Interviewer: The target is a DUF86 domain-containing protein from the Terrabacteria group. Its site mixes greasy side chains with charged and polar ones, so how does a binder cover the former without stranding the latter away from water?

The target sequence is: MTRGTGERLDDVIRACGVIGEYVSDDALPEHLVYDAVRMRLVEIGEAVRMLPGELTRTEPSIPWGKVSLLAERLTRRYFDTTPTVVFGTARTDVPHLCAAARRLRVAHVDDGTI

The starting minibinder, 68 residues long, is: SPRDRFFSGLFAEFAQESIKYLFERYPDDPELKAAAKEFQDAMAADPNADVFDFVQQLEALEAKLEAQ

The predicted pose of the binder on its target:
């Protein structure tokens, strides 16, 4: 059974929410937060890659093309980004992405079987 | 614009790591040397530059170099 557009939007929203929880919790070890945020960004990229272009074009403030490449770029073996950049992304960009995904989720009706 | 700077830090790091990786494998390639200089100049001009198109160009260069 192929995952529907609404389910993929739910995946994006869930991953954004988890990122927000992790970066807000000052008690968590930095290296665990870093790894968890990277994995959530991979999940976001994979879900966004599968979203219809006609849907994402209704939210032009998000560069969906950049977002869709996160999974491939963050899983390259030689890639090792700094925690400062990852946390900056999580705190400044991810909330805007989440808000856009929520607006798309409200606008979109899954047909589930089509 | 805010849209242009979206994820800019991540993509600058993608470019930097791609250049490093390629120099380890193809240290004398003139196209790579030119690309590295172009990246350095862009970052010197604006550390928050949108380098998304540059990341795509590095991807194409990597595919070209690995095919030979």
């Amino acid at each position: 059974m192929t995952r529907g557009t609404g389910e993929r939007l739910d995946d994006v929203i869930r991953a954004c929410g988890v990122i927000g929880e992790y970066v807000s919790d000052d008690a968590l070890p930095e290296h665990l937060v870093y790894d968890a945020v990277r994995m959530r960004l991979v999940e976001i990229g994979e879900a966004v890659r599968m979203l219809p272009g006609e849907l994402t074009r209704t939210e032009p403030s998000i560069p969906w093309g950049k977002v869709s490449l996160l999974a491939e770029r963050l899983t390259r073996r030689y890639f090792d980004t700094t925690p400062t950049v990852v946390f900056g992304t999580a705190r400044t960009d991810v909330p805007h992405l989440c808000a856009a995904a929520r607006r798309l989720r409200v606008a979109h009706v899954d047909d589930g079987t089509i | 614009s805010p849209r242009d700077r979206f994820f800019s830090g991540l993509f600058a790091e993608f470019a930097q790591e791609s250049i490093k990786y390629l120099f380890e494998r193809y240290p004398d390639d003139p196209e790579l040397k030119a690309a590295a200089k172009e990246f350095q100049d862009a970052m010197a001009a604006d550390p928050n530059a949108d380098v998304f198109d540059f990341v795509q160009q590095l991807e194409a260069l990597e595919a070209k170099l690995e095919a030979q």

Designer: We can compare variants, each against the parent sequence, meaning the best design so far. Every structure and every effect on binding here is a computational prediction, not a measurement.

Interviewer: Tell me plainly whether L10I helps or harms the binder.

Designer: It harms predicted binding. Leucine and isoleucine at this position in helix 1 both touch target V85 and T89, although binder F14 loses target L70. Isoleucine branches closer to the backbone and may suit the helix less well, but its own contacts don't explain the drop.

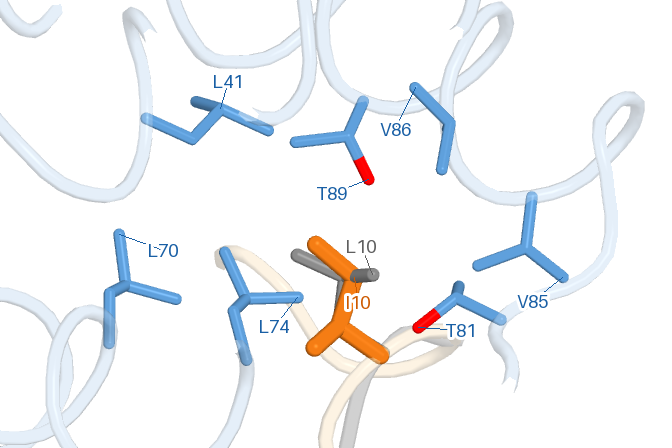
L10I near target V85 and T89, with the old side chain gray, the new one orange and target residues blue. Only one of the repeated predictions is pictured each time, with dashes for its possible hydrogen bonds; the text counts only contacts that most of the models share.

Interviewer: Does F14W improve binding, or is it a liability?

Designer: Neither; it's predicted to be neutral, so F14 stays. From helix 1, the phenylalanine rests against target L70, R73, L74 and F79. Tryptophan gives up L70 but hydrogen-bonds to target T81, perhaps an even trade.

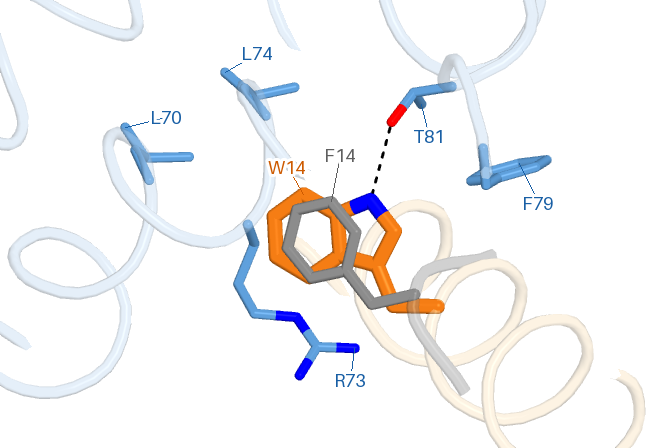
F14W among target L70, R73, L74, F79 and T81.

Interviewer: True or false: F11Q with E13H would boost predicted affinity.

Designer: False; computed affinity goes down. In helix 1, position 11 trades packing against target K66 for a hydrogen bond to target R73. Position 13 leaves target T82 and V85 and bonds to the backbone of D80 and T81. The binder's opening loop also loses backbone bonds to K66. Neither change can be blamed alone.

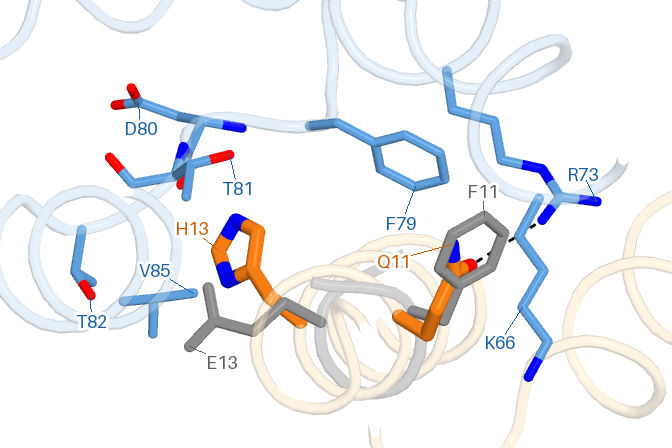
F11Q and E13H with target K66, R73, D80, T81, T82 and V85.

Interviewer: How would binding shift if the binder took on E17V?

Designer: It would likely weaken. Glutamate lies against target F79, and valine keeps that contact while adding target Y78, so the contacts offer no clear reason. Valine's modest helix-forming tendency could be a cost in helix 1.

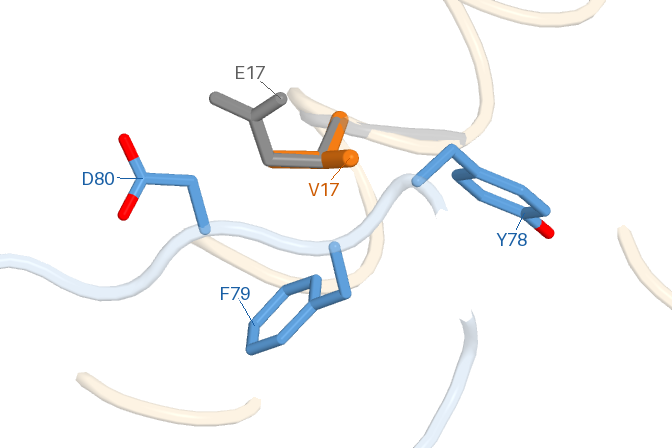
E17V beside target Y78, F79 and D80.

Interviewer: Does F11Y help or harm?

Designer: It helps in the prediction, and joins the parent sequence. The ring still leans on target K66, and its new hydroxyl bonds to that residue's backbone. This probably adds a polar anchor without sacrificing packing. Binder E17 also gains a salt bridge to target R77.

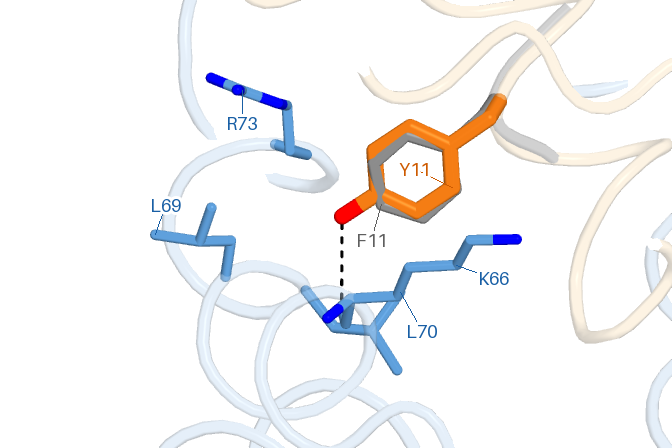
F11Y with target K66, L69, L70 and R73.

Interviewer: Is E59Q an improvement or a liability?

Designer: A predicted liability. This helix 3 glutamate forms salt bridges with target R73 and R76, whereas glutamine only hydrogen-bonds to R73. Binder E17 loses its bridge too. Attraction to the arginines seems to outweigh any repulsion from nearby target E72.

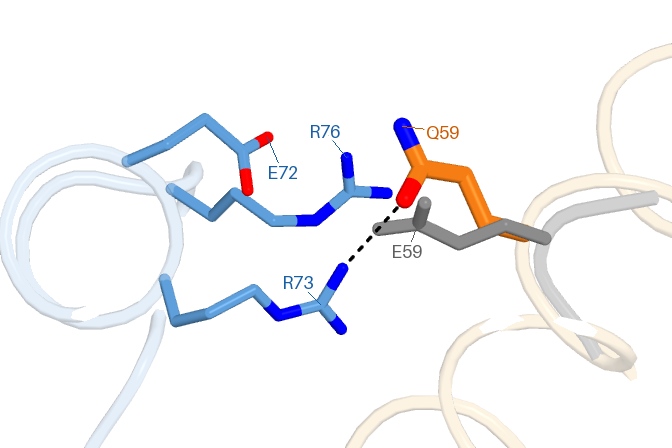
E59Q near target E72, R73 and R76.

Interviewer: True or false: R3W would raise modelled affinity.

Designer: False; it is predicted to fall sharply. In the opening loop, arginine bonds to the backbone of target P60 and lies along S61 and P63. The tryptophan variant cannot be placed reliably on the target. A rigid, bulky ring may be unable to imitate that flexible reach.

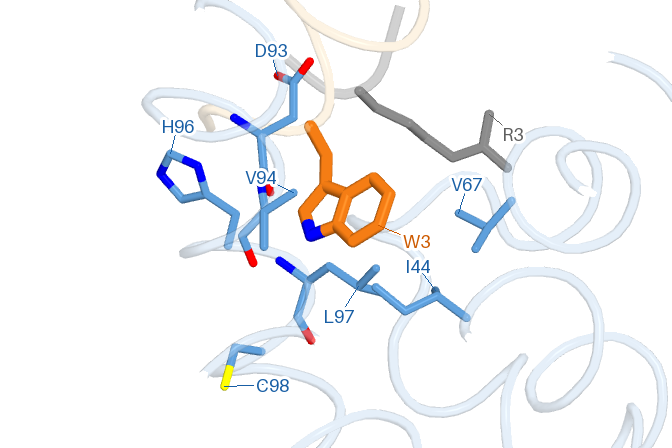
R3W laid onto the parent's pose, with target V67, D93, H96 and L97.

Interviewer: What would D4I do to binding?

Designer: It would probably weaken it. Binder D4 makes a backbone hydrogen bond to target K66, while isoleucine only grazes that lysine. Binder F6 loses its backbone bond to K66 as well, and binder R3 leaves target P63. The branched side chain may distort the loop.

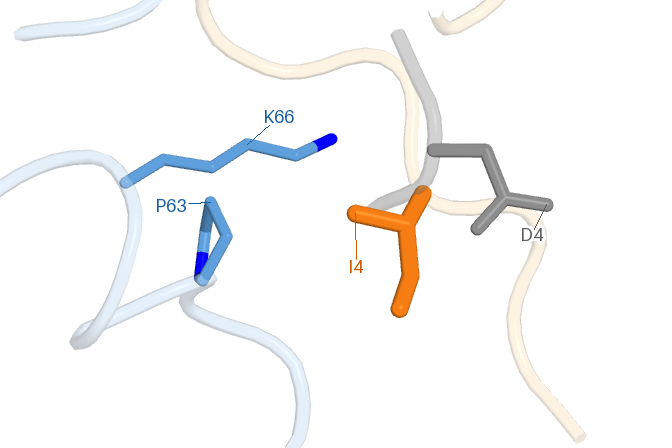
D4I beside target P63 and K66.

Interviewer: Tell me plainly whether P2F helps or harms.

Designer: It helps predicted binding and is carried forward. Proline has no lasting target contact, but phenylalanine reaches target H96, plausibly extending the loop's grip. Binder Y11 also gains target L70 and a hydrogen bond to R73, although binder F14 and E17 lose target F79, and E17 loses its salt bridge.

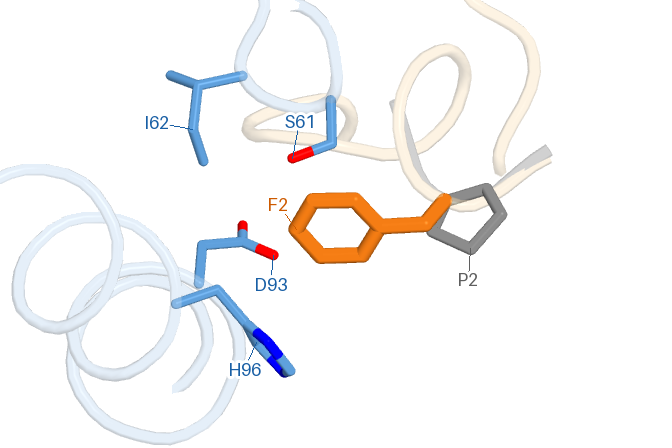
P2F with target S61, I62, D93 and H96.

Interviewer: Does F7L with F54I improve binding, or is the pair a liability?

Designer: It improves modelled binding, and both changes enter the parent sequence. In the loop, leucine keeps target V67, L70 and D93, including the backbone bond to D93, and swaps T89 for K66. Position 54, in helix 3, makes no consistent target contact before or after. Binder Q56 gains a hydrogen bond to target R73. This trial cannot divide the credit between the changes.

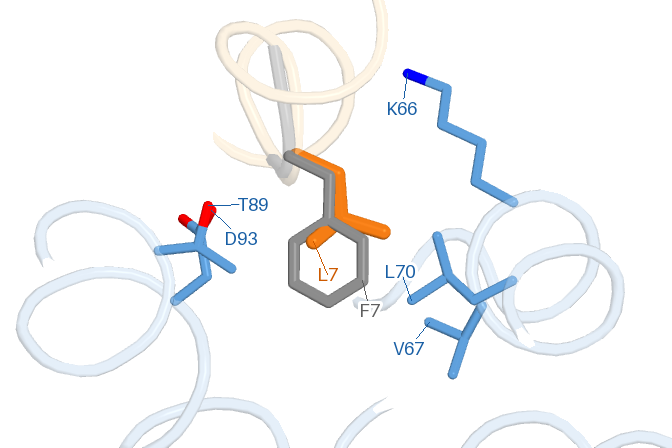
F7L among target K66, V67, L70, T89 and D93.

Interviewer: True or false: F14R would boost computed affinity.

Designer: False; predicted affinity drops steeply. The phenylalanine now sits against target L70, R73, L74, Y78 and T81. Arginine instead meets target F79 and R76, bringing positive charges together. Lost packing and repulsion probably both contribute.

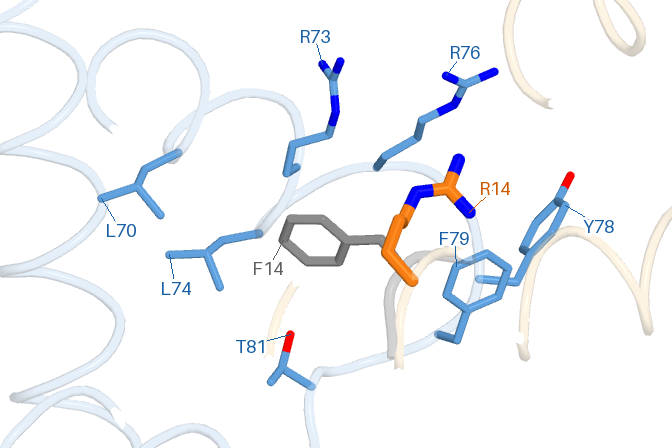
F14R with target L70, R73, L74, R76 and F79.

Interviewer: How would binding shift with G9L?

Designer: It would likely weaken a great deal. This helix 1 glycine scarcely reaches target V85. Leucine presses against it, but the binder shifts, with F2 losing target H96 and R3 losing target P60 and P63. The added bulk seems to win a local contact by unseating the loop.

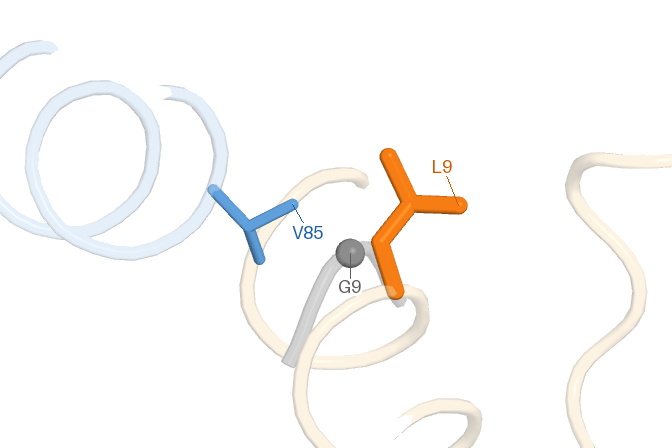
G9L beside target V85.

Interviewer: Does L10E help or harm?

Designer: It harms computed binding. Leucine covers target T81, V85 and T89. Glutamate keeps V85 and hydrogen-bonds to the threonines, while binder Y11 loses target R73. The new bonds may not repay the cost of drawing a charge out of water.

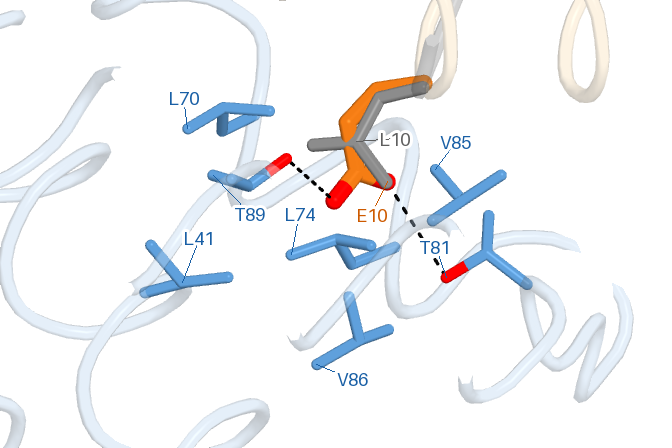
L10E near target T81, V85 and T89.

Interviewer: Does E13Q improve binding, or is it a liability?

Designer: Neither, by the prediction, and E13 stays. Both residues hydrogen-bond to target T82, backbone included, and rest against T82 and V85. That suggests shape and hydrogen bonding matter more here than charge.

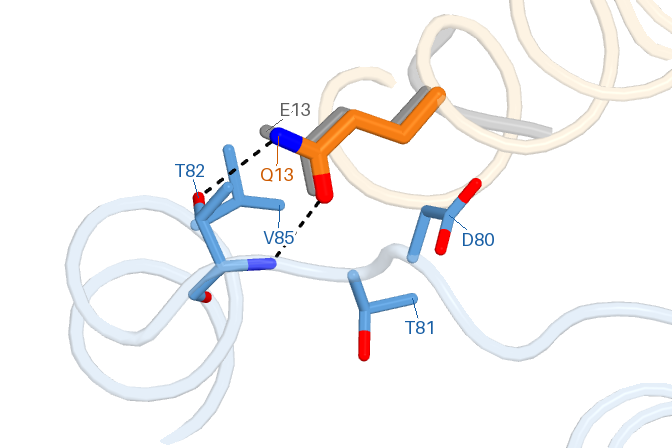
E13Q with target D80, T81, T82 and V85.

Interviewer: True or false: L7R together with E13Q would raise predicted affinity.

Designer: False; modelled affinity falls a long way. No dependable bound arrangement emerges, so there are no new contacts to read. Since E13Q alone is neutral, suspicion falls on L7R, which puts a charge where leucine meets target V67 and L70.

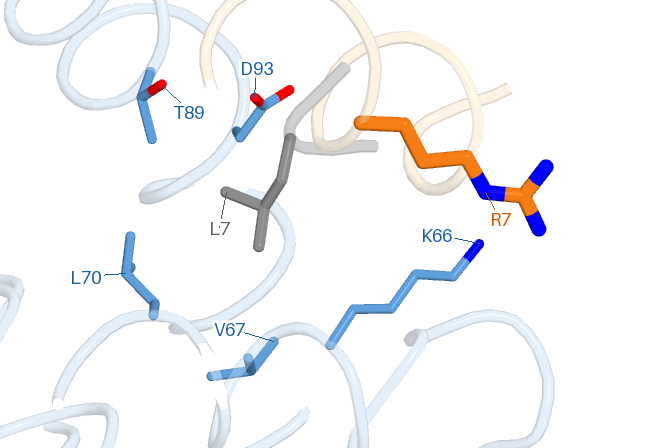
L7R with target K66, V67, L70, T89 and D93.

Interviewer: How would binding respond to D4G?

Designer: It would probably not shift, and the parent sequence keeps D4. Glycine preserves the backbone bond to target K66, and binder F6 regains its own. Set beside D4I, this suggests that the backbone's placement counts for more than the acidic side chain.

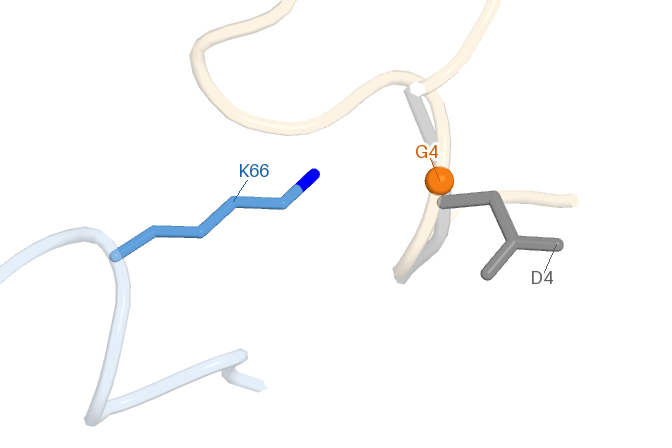
D4G beside target K66.

Interviewer: Plainly, does L7E help or harm?

Designer: It harms predicted binding severely. Leucine nestles against target K66, V67, L70 and D93, whereas the glutamate variant has no trustworthy placement. With variants of either charge faring badly, this spot appears to need a nonpolar side chain.

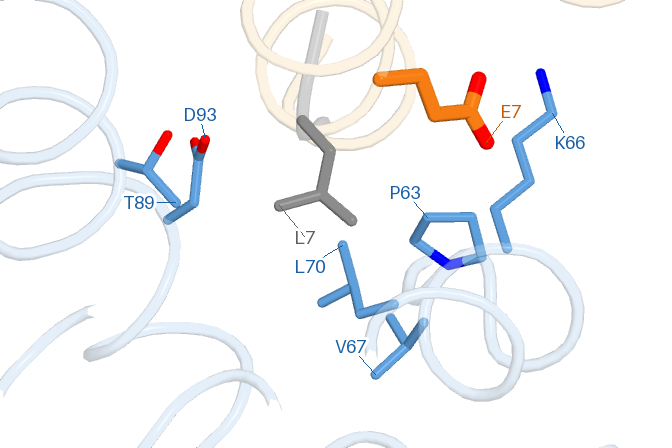
L7E with target K66, V67, L70, T89 and D93.

Interviewer: Is E59G an improvement or a liability?

Designer: It's a liability in the prediction. In this parent sequence, glutamate bridges to target R73 and R77 and hydrogen-bonds to Y78. Glycine keeps none of that and may also loosen helix 3. Because glutamine also fares worse, the missing charge is the likeliest shared cause.

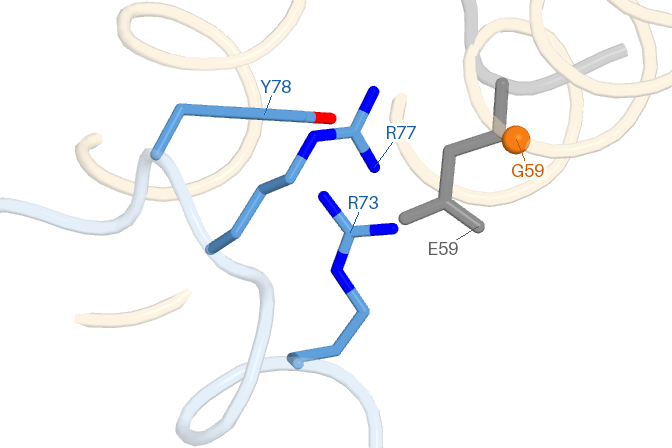
E59G near target R73, R77 and Y78.

Interviewer: True or false: F14Y with F52Y would boost modelled affinity.

Designer: False; it is expected to go down. Binder Y14 bonds to target R76 and touches F79, but leaves L70, L74, Y78 and T81. In helix 3, binder Y52 keeps target K66 and trades L69 for R73. The hydroxyls may draw both rings away from leucines toward polar partners, though neither change is isolated.

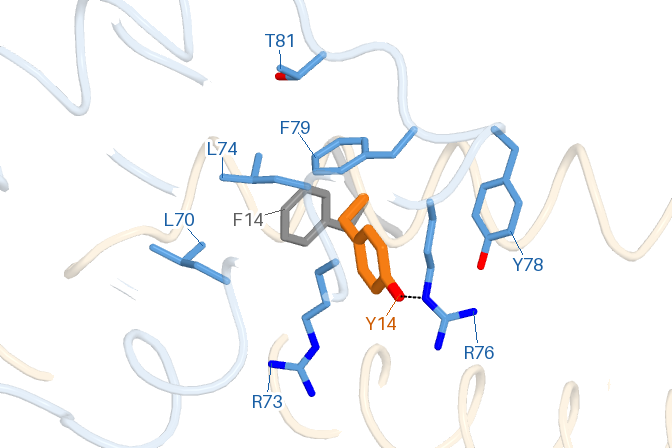
F14Y among target L70, R73, L74, R76 and F79.

Interviewer: Which design comes out best overall?

Designer: The one carrying P2F, F7L, F11Y and F54I. Its predicted binding is far better than the start's, and its interface is modelled with confidence.

Its sequence is: SFRDRFLSGLYAEFAQESIKYLFERYPDDPELKAAAKEFQDAMAADPNADVFDIVQQLEALEAKLEAQ

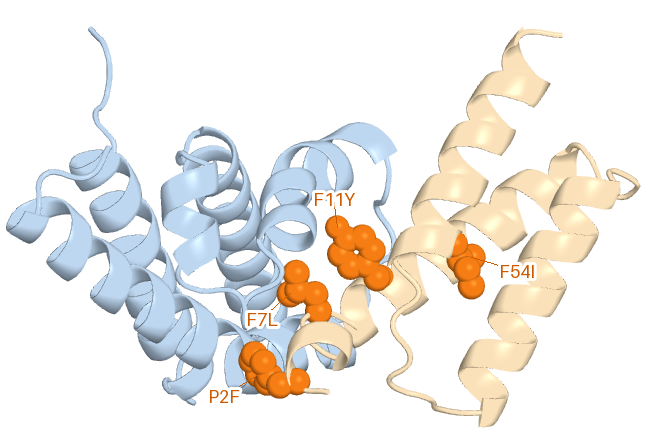
The whole final complex, with the target pale blue, the binder pale orange and the side chains that differ from the start as orange spheres.

Interviewer: So what does this target want from a binder?

Designer: In the opening loop, the predictions favor an aromatic ring at position 2 against target H96, arginine at 3 by target P60, and a nonpolar residue at 7 against target V67 and L70. Position 4 accepts aspartate or glycine, both of which keep the backbone bond to target K66.

Along helix 1, they favor glycine at 9, leucine at 10 over target V85 and T89, and tyrosine at 11 to engage target K66 and R73. Glutamate or glutamine suits 13, beside target T82, phenylalanine or tryptophan suits 14, and glutamate is preferred to valine at 17. In helix 3, they favor a negative charge at 59 facing the target's arginines. Binder F6, D50, F52, Q56 and E62 also make contacts, but none is varied alone.

The predictions argue against charge at 7 or 10, arginine at 14, tryptophan at 3, bulk at 9, and side chains that branch next to the backbone at 4, 10 or 17.